# A minibinder interface with a bacterial AraC/XylS-type protein

The target is an HTH araC/xylS-type domain-containing protein from bacteria.

Target sequence: MQASAFEVQRASPELVDALSRYLQLAQSPSDAKVLGPLLLKEIHYRLLTAKFGGVLRKLVRHDSRESAVARAIAHIRRDFRGTIGIPQLAREVGMSTSAFHKHFKEVTESSPLQYQKDLRLIEARRMLTRGGVSVSSAAFDVGYESPNQFSREYARKFGVSPSRDVSPAA

Starting minibinder sequence: MTPEEELSKLAENAKTAEDYKKVFSFLKTYKQNGGDLDPLIEVVKEYASLTLVFYAAIFLPKFLDEIAN

Backbone model:
């Protein structure tokens, strides 16, 4: 097995395109101010749906603010199905709770709790579109205790109910 | 060595968060010195692993914010 195989997972064409458009904003400062937040949200969404394997853990070798946020993201991605204690996570990465929320927001345009919810909903949608699971089973699998709460949050995020989004006939 | 070749070596050899920070700092410095990013963006696209994009989402917003402000 080659060591490079752990670090060479190509980004999807859509993610590469989003990155390219984001970089182009460096050449248009007025566009960067307006479009930068939008393109960054697209990049974060596509990263949320991507499968990283273990490569995110390599950030733990450097004690920087960026590394601390990246370590927190890796923790949330690993454990999003369970309870994540935010003060505990902040301590693990060497920050006060307030500093952690600030820097996490600066990096992700989100909060740690919202980031976890997004991961749960994206994974649930992937389960439902593959088929073979009920809405209730998907909700419980990704860590919801209430299928009704799951359905409301799913619909808020995706614009459709989970039962309507599923296509089991295909 | 051309800027494209230099950036290619940085991206090809990147293993750690600091290595990826250097990739994006190279772009920032090149742009700040009046360079045209278009050829360098093509290099970044060639090396666009999930790891590279993950670090881009961390480091580039600060870079763009400095340019916009």
């Amino acid at each position: 097995m080659q060591a490079s195989a752990f670090e060479v997972q190509r980004a999807s064409p859509e993610l590469v395109d989003a990155l390219s458009r984001y970089l182009q904003l460096a050449q248009s400062p007025s566009d960067a101010k307006v479009l930068g937040p939008l393109l960054l949200k697209e990049i974060h969404y596509r990263l949320l749906t991507a499968k990283f394997g273990g490569v995110l853990r390599k950030l733990v070798r450097h004690d920087s603010r960026e590394s601390a946020v990246a370590r927190a993201i890796a923790h949330i991605r690993r454990d999003f199905r369970g309870t994540i204690g935010i003060p505990q996570l902040a301590r693990e990465v060497g920050m006060s709770t307030s500093a952690f929320h600030k820097h996490f927001k600066e990096v992700t345009e989100s909060s740690p709790l919202q980031y976890q919810k997004d991961l749960r909903l994206i994974e649930a949608r992937r389960m439902l579109t593959r088929g073979g699971v009920s809405v209730s089973s998907a909700a419980f699998d990704v860590g919801y205790e209430s299928p009704n709460q799951f359905s409301r949050e799913y619909a808020r995020k995706f614009g459709v109910s989970p039962s309507r989004d599923v296509s089991p006939a295909a | 060595m051309t800027p494209e070749e230099e950036l290619s070596k940085l991206a090809e050899n990147a293993k750690t968060a600091e290595d990826y920070k250097k990739v994006f700092s190279f772009l920032k410095t090149y742009k700040q010195n009046g360079g045209d990013l278009d050829p360098l963006i093509e290099v970044v696209k060639e090396y666009a692993s999930l790891t590279l994009v993950f670090y881009a989402a961390i480091f580039l917003p600060k870079f763009l914010d400095e340019i916009a402000n």

All structures and effects on binding described here are computational predictions, not measurements.

## Binder helix 4 and the loop before it

The first design carries Ala68Thr, at the end of binder helix 4, where alanine rests against the target's Lys33. The mutation is computed to be neutral, so the starting design remains the parent sequence, the best so far and the basis for the next mutation. Threonine contacts target Pro29 and Ala32 instead, which suggests one small peripheral contact traded for another of similar value.

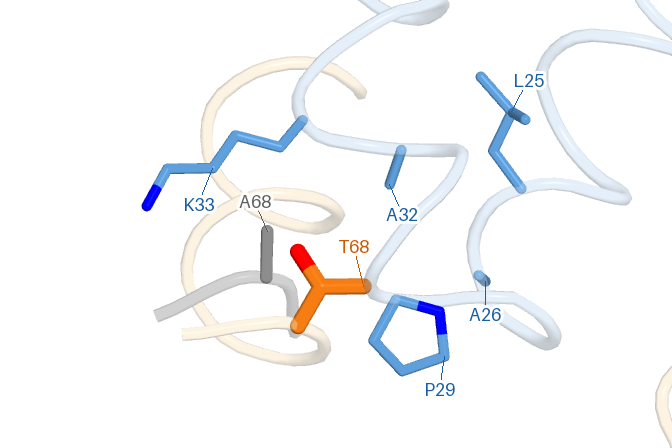
Ala68Thr near target Pro29, Ala32 and Lys33, with the old side chain in gray, the new one in orange and target residues in blue. The close-ups each come from a single predicted structure, whose polar contacts are dashed; the description keeps to bonds found in a majority of the models.

Ser49Asp puts a negative charge in the binder loop before helix 4, where serine only grazes target Gln9, Arg10 and Ala11. The computed effect is negligible, and serine stays. Aspartate brushes the same residues and target Lys58, but forms no salt bridge with either basic side chain, which may be why the charge earns nothing.

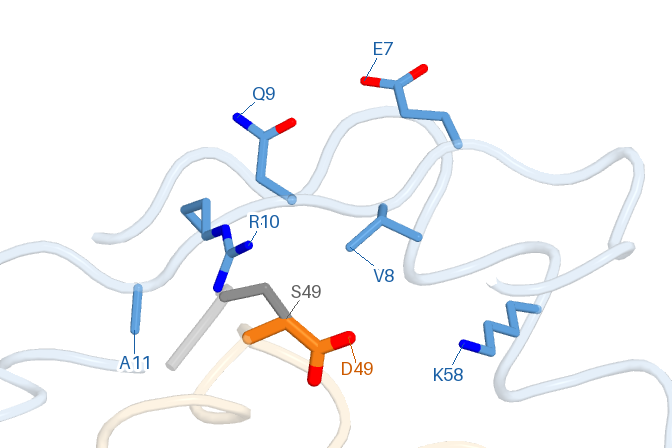
Ser49Asp beside target Gln9, Arg10, Ala11 and Lys58.

In helix 4, Leu60Met replaces a binder leucine that lies against target Tyr22 and Leu23. This design is computed to be on a par with the parent sequence and is set aside. Methionine keeps only the Leu23 contact. Being nonpolar and similar in volume to leucine, it probably serves as an adequate substitute.

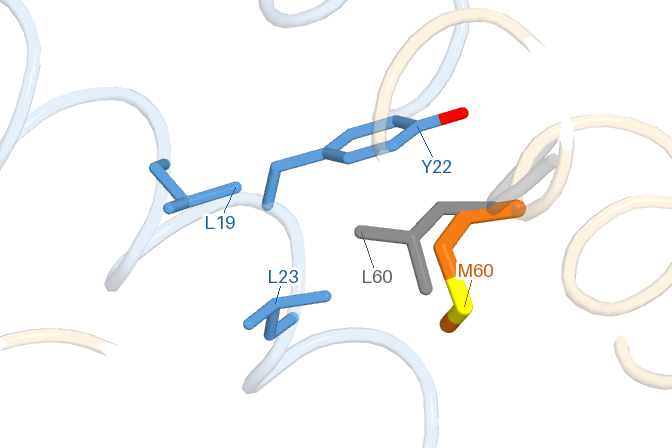
Leu60Met with target Leu19, Tyr22 and Leu23.

Pro61Met changes the neighboring binder residue, a proline in contact with target Leu40. It is computed to make little difference, and proline is retained. The longer methionine reaches target Glu106 and Val107 in place of Leu40, while binder Leu60 gains a backbone hydrogen bond to target Tyr22 and loses its packing with Leu23. These gains and losses appear to cancel.

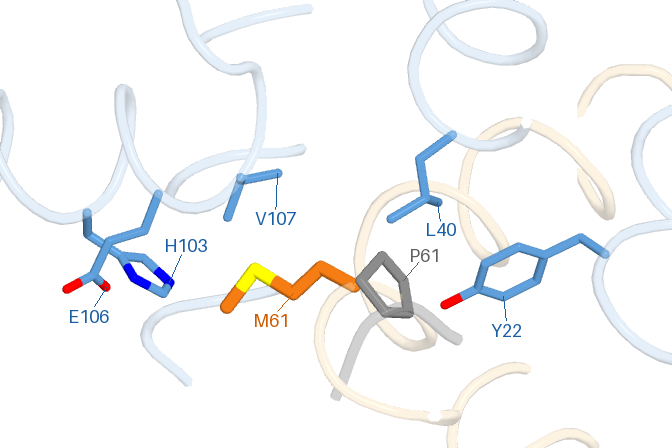
Pro61Met among target Tyr22, Leu40, Glu106 and Val107.

## Binder helix 3 and the start of helix 4

Leu37His/Ala48Val alters two binder residues that make backbone hydrogen bonds. Leu37, in helix 3, bonds to and packs against target Gln27. Ala48, in the following loop, pairs its backbone with that of target Ala11 and touches Val16. The combination is computed to be strongly unfavorable and is discarded.

His37 loses the hold on target Gln27 and only skims Ala26, while Val48 keeps the Val16 contact but loses the backbone pairing. Three other binder contacts also disappear: Lys31 with target Gln27, Val44 with target Leu23, and Glu46 with target Arg10. A plausible reading is that both ends of helix 3 loosen at once. Polar histidine may sit poorly in the leucine's place, or beta-branched valine may distort the loop, but this design cannot separate the two.

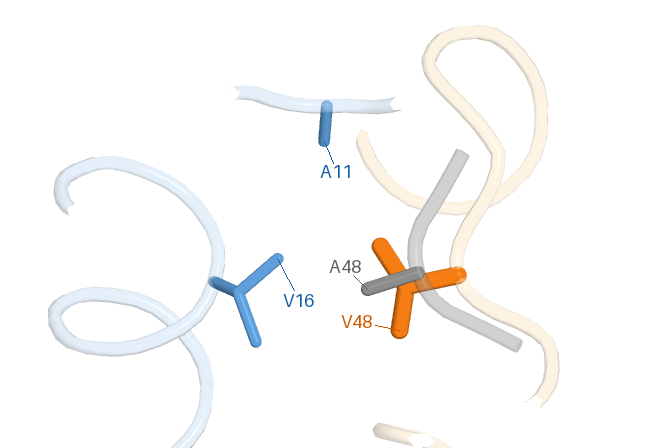
Ala48Val, one of the paired mutations, beside target Ala11 and Val16.

The next design is Glu18Asp/Leu50Glu. Binder Glu18, in helix 2, makes only a glancing contact with target His62. Binder Leu50 opens helix 4, sharing a backbone hydrogen bond with target Gln9 and packing among Gln9, Ala11, Ala50 and Phe52. Together the mutations are computed to be neutral, and neither is kept.

Asp18 has no stable contact with the target. Glu50 preserves the leucine's interactions and adds a hydrogen bond to the backbone of target Phe52. Its methylene groups seem able to stand in for leucine, while the cost of taking a carboxylate out of water may offset the new bond.

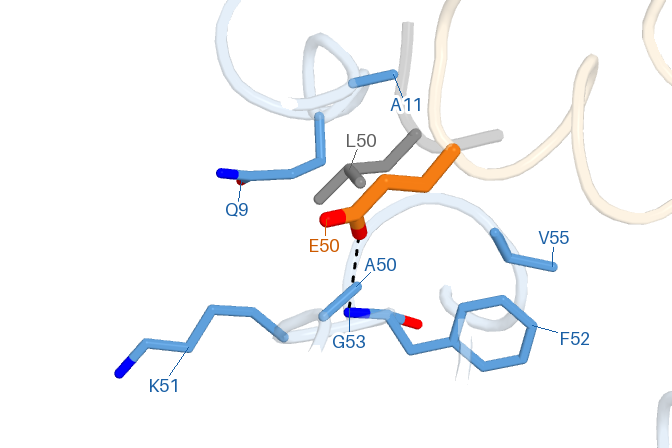
Leu50Glu with target Gln9, Ala11, Ala50 and Phe52.

Ile41Leu moves the branch point of a binder side chain in helix 3 that sits against target Ser20, Leu23 and Gln24. The computed result is essentially unchanged, so isoleucine stays. Leucine gives up Ser20 but still covers Leu23 and Gln24, suggesting that this patch accepts either aliphatic shape.

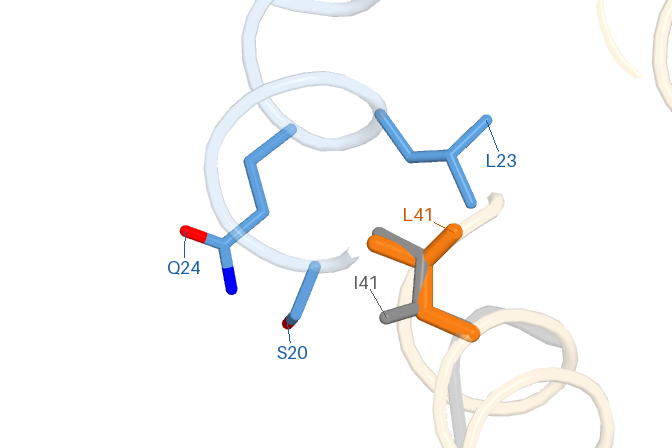
Ile41Leu facing target Ser20, Leu23 and Gln24.

Glu46Thr/Phe54Leu combines a polar site with a hydrophobic one. Binder Glu46 makes a backbone hydrogen bond to target Arg10, and binder Phe54 nestles among target Phe52, Leu56, Leu59, Ala70 and Ile73. The pair is computed to be neither favorable nor unfavorable, and the parent sequence stands.

Thr46 only brushes Arg10, and Leu54 retains just Leu56 from the hydrophobic cluster. Elsewhere, binder Lys21 gains a salt bridge with target Glu66, and binder Tyr55 shifts from target Leu59 to Ala70. These changes may compensate, though the contacts do not fully explain why so much lost packing costs so little.

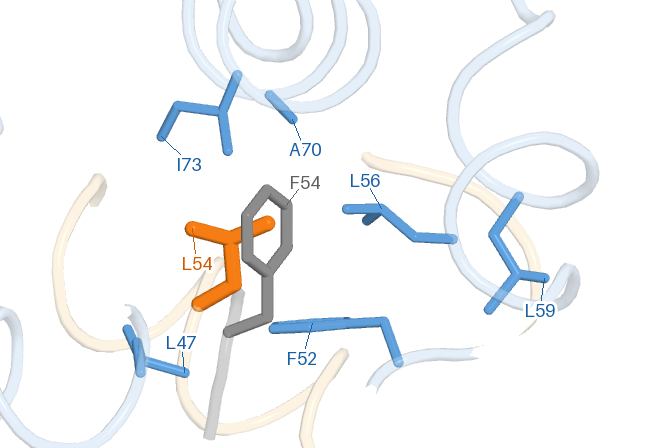
Phe54Leu among target Phe52, Leu56, Leu59, Ala70 and Ile73.

Val53Ala trims a binder side chain in helix 4 that touches target Leu15 and Leu47. The mutation is computed to be favorable, and this design becomes the parent sequence. Alanine keeps the Leu15 contact and gives up Leu47, so added contacts do not account for the gain. Valine may be slightly crowded between the two leucines, or alanine's greater preference for helices may help this segment hold its shape.

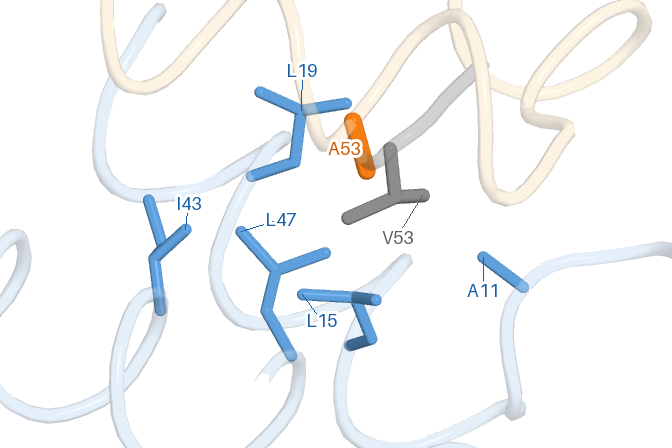
Val53Ala near target Leu15, Leu19 and Leu47.

## Loops and polar edges

On the parent sequence that now carries Ala53, Lys31Tyr/Asp38Asn changes two binder residues around target Gln27. Lys31 leans on that glutamine, and Asp38 hydrogen bonds to both it and target Gln24. The design is computed to be neutral and is not carried forward. Tyr31 keeps the packing and adds a hydrogen bond to the backbone of target Ala26, while Asn38 bonds only to Gln27. The bond gained may simply balance the bond lost.

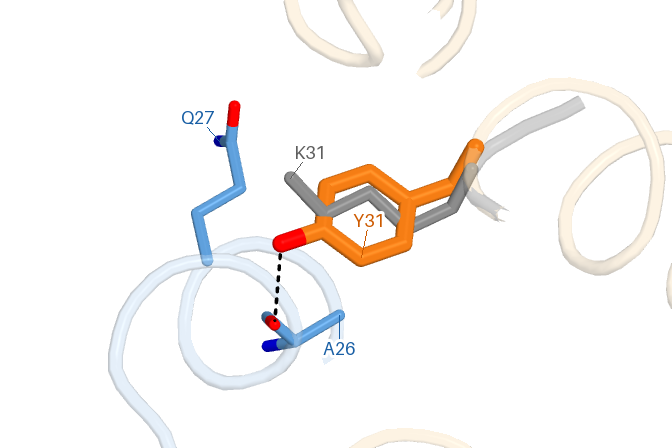
Lys31Tyr beside target Ala26 and Gln27.

Ser49Thr adds a methyl group to the binder loop serine that skims target Gln9, Arg10 and Ala11. No appreciable change is computed, and the parent sequence is kept. Threonine picks up a contact with target Val8, probably too small an addition to matter.

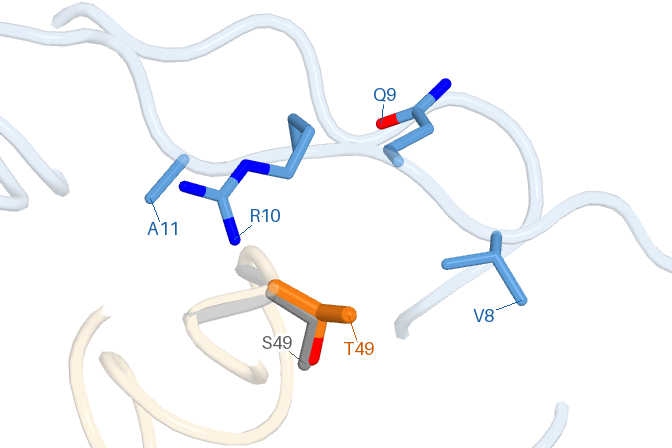
Ser49Thr along target Val8, Gln9, Arg10 and Ala11.

Ser49Asp is then tested in the Ala53 background, replacing the same loosely engaged serine beside target Gln9 to Ala11. Here too it is computed to be neutral and is dropped. Aspartate stays at the fringe of those residues, and binder Glu46 loses its backbone hydrogen bond to target Arg10. With serine, threonine and aspartate faring alike, this side chain seems to contribute little.

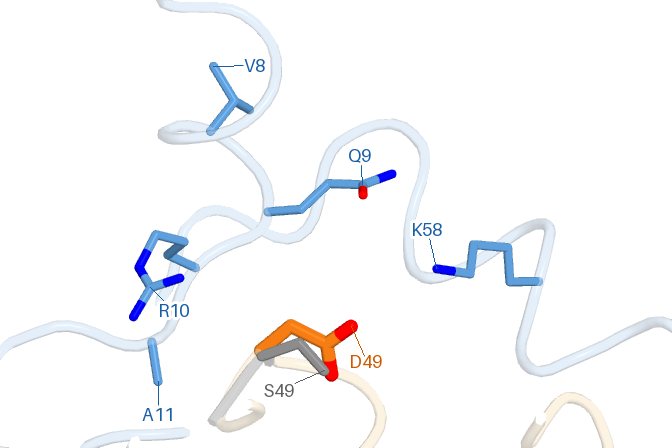
Ser49Asp near target Gln9, Arg10, Ala11 and Lys58.

Thr16Ser removes a methyl group in the binder loop before helix 2, where threonine contacts target His62. The design is computed to be level with the parent sequence, which keeps threonine. Serine makes the same contact, so the methyl group appears dispensable.

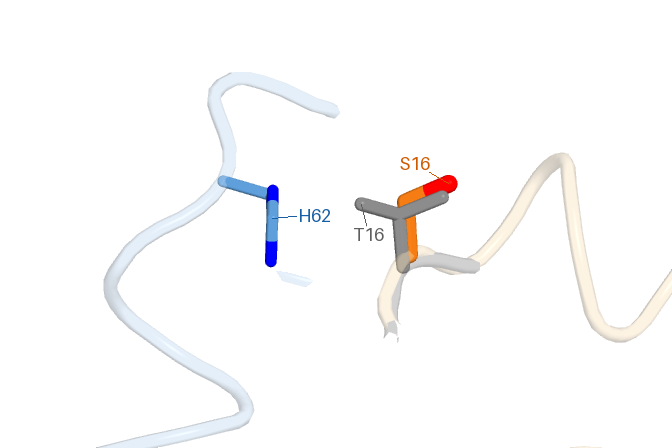
Thr16Ser next to target His62.

Ala48Leu enlarges the binder residue that pairs with the backbone of target Ala11 and touches Val16. Its computed effect is neutral, and it is not adopted. Leucine holds both interactions and extends to target Leu19. There is evidently room here, so size alone is unlikely to explain the loss seen with Leu37His/Ala48Val.

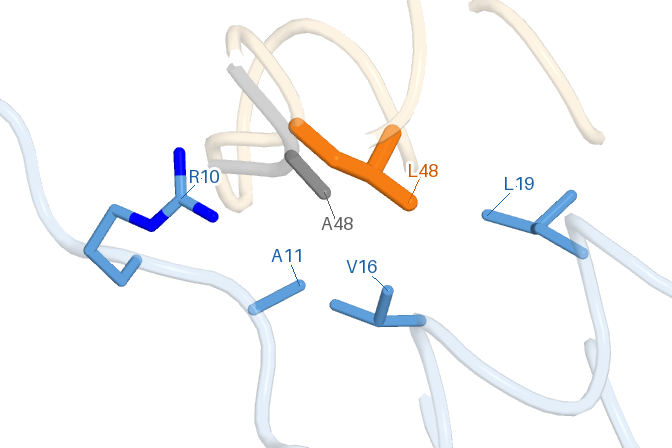
Ala48Leu with target Ala11, Val16 and Leu19.

Ala48Tyr places an aromatic ring at the same binder position, again starting from alanine's contacts with target Ala11 and Val16. It is computed to bring no real gain or loss, and alanine remains. Tyrosine also keeps both interactions and reaches target Leu19, although binder Val44 and Leu60 lose their packing with target Leu23. Both tolerated replacements preserve the backbone pairing, which may matter more than side-chain bulk.

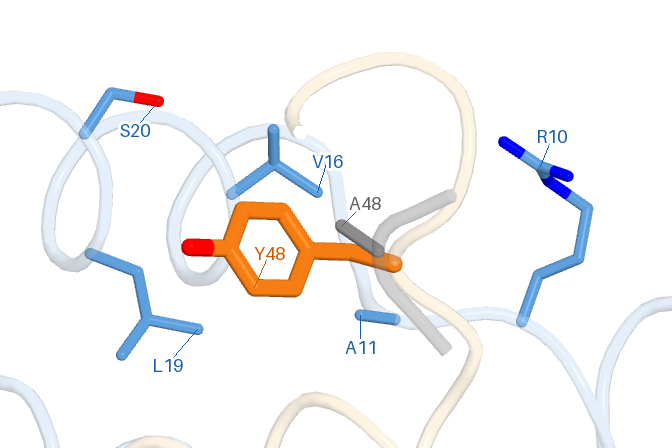
Ala48Tyr with target Ala11, Val16, Leu19 and Ser20.

## The target-facing side of helix 4

Ala68Thr is applied to the Ala53 parent sequence, in which binder Ala68 only just reaches target Pro29. The mutation is again computed to be neutral and is left out. Threonine settles against target Ala26, Pro29 and Ala32, while binder Pro61 loses a contact with target Tyr22. Extra packing so near the binder's C-terminus seems to be worth little.

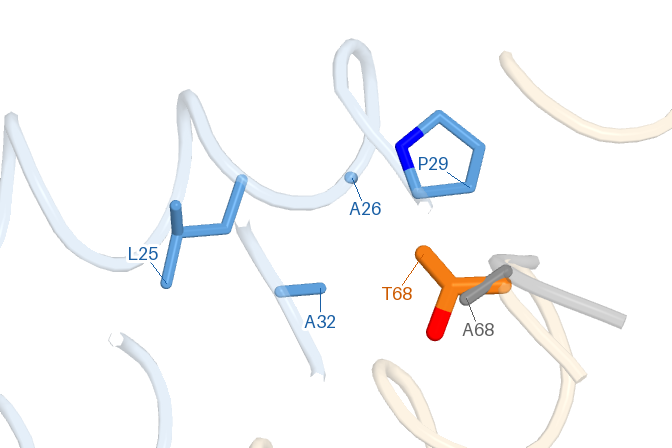
Ala68Thr beside target Ala26, Pro29 and Ala32.

One turn earlier in the helix, Leu64Met replaces a binder leucine lying on target Tyr22 and Ala26. The two residues are computed to be about equivalent, so leucine stays. Methionine keeps both contacts and adds target Leu25, while binder Pro61 again parts from target Tyr22. Its greater reach may be offset by that loss or by the cost of ordering a flexible side chain.

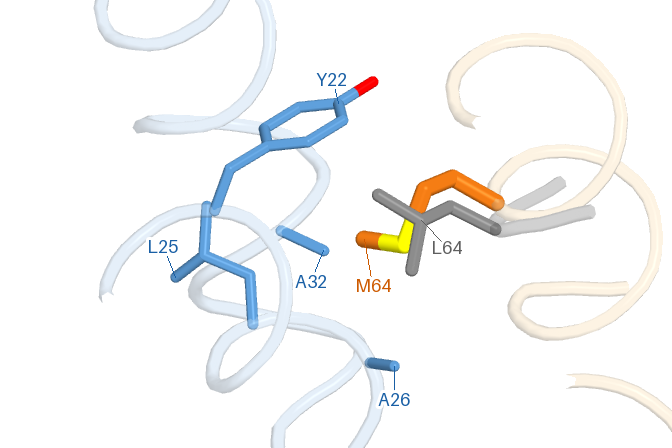
Leu64Met among target Tyr22, Leu25, Ala26 and Ala32.

Thr51Ala/Ala57Gly shrinks two residues of binder helix 4. Thr51 rests on target Leu59, and Ala57 lightly touches target Leu40, Ile43, His44 and Leu47. This design is computed to be strongly favorable and becomes the parent sequence.

Ala51 still contacts target Leu59, and Gly57 only grazes target His44, Leu47 and Val107. The clearer changes lie elsewhere. In binder helix 2, Ala17 now meets target Glu66 and Ser67, and Glu18 also meets Glu66. Binder Ile58 and Phe59 release that glutamate, and binder Leu50 loses target Ala50.

Glycine usually destabilizes a helix, so one inference is that the smaller side chains let the binder seat differently, with a better fit that outweighs this cost. Neither mutation is tested alone, and the gain belongs to the pair.

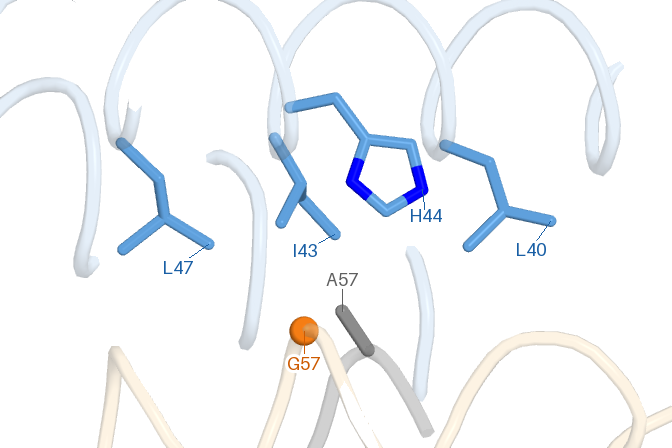
Ala57Gly, one of the paired mutations, facing target Leu40, Ile43, His44 and Leu47.

## The assembled interface

The best design overall carries Thr51Ala/Val53Ala/Ala57Gly and is computed to be far more favorable than the start, with a confidently predicted interface.

Final sequence: MTPEEELSKLAENAKTAEDYKKVFSFLKTYKQNGGDLDPLIEVVKEYASLALAFYAGIFLPKFLDEIAN

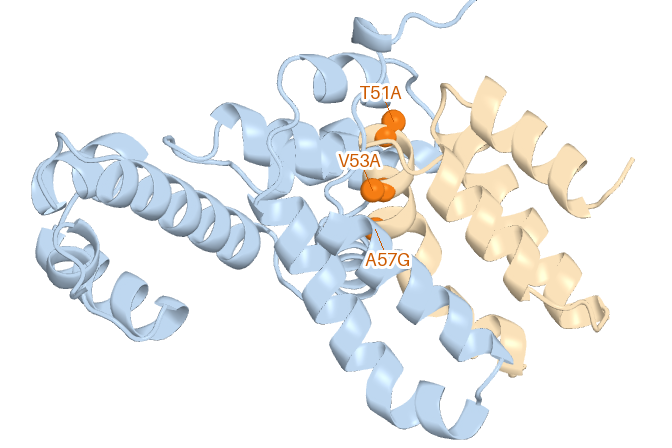
The whole final complex, with the target in pale blue, the binder in pale orange and the side chains that differ from the start as orange spheres.

## What the target wants from a binder

The predictions favor a largely hydrophobic helix 4 with small residues at binder positions 51, 53 and 57. Alanine at 53, facing target Leu15, is favorable as a single mutation, whereas Ala51 and Gly57 are supported only together. Larger nonpolar side chains supply the surrounding packing. Binder Phe54 sits in the cluster around target Leu56, and binder Ile41, Val44, Leu60, Phe63 and Leu64 cover the target helix around Tyr22 and Leu23. Conservative swaps at 41, 60 and 64 are tolerated without predicted gain.

The predictions also favor keeping the backbone hydrogen bonds at the edges: binder Ala48 and Leu50 with target Ala11 and Gln9, and binder Leu37 with target Gln27. Position 48 accepts alanine, leucine or tyrosine with its bond intact. In the final model, binder Lys21 and Lys62 form salt bridges with target Glu66 and Glu106, though no mutation tests them directly.

The combination to avoid is Leu37His/Ala48Val, which removes backbone bonds at both edges and sharply weakens predicted binding. Added bulk at binder positions 48 and 68, or a negative charge at 49, brings no computed benefit. On this scaffold, the predicted gains come from trimming the target-facing side of helix 4 while the backbone anchors stay in place.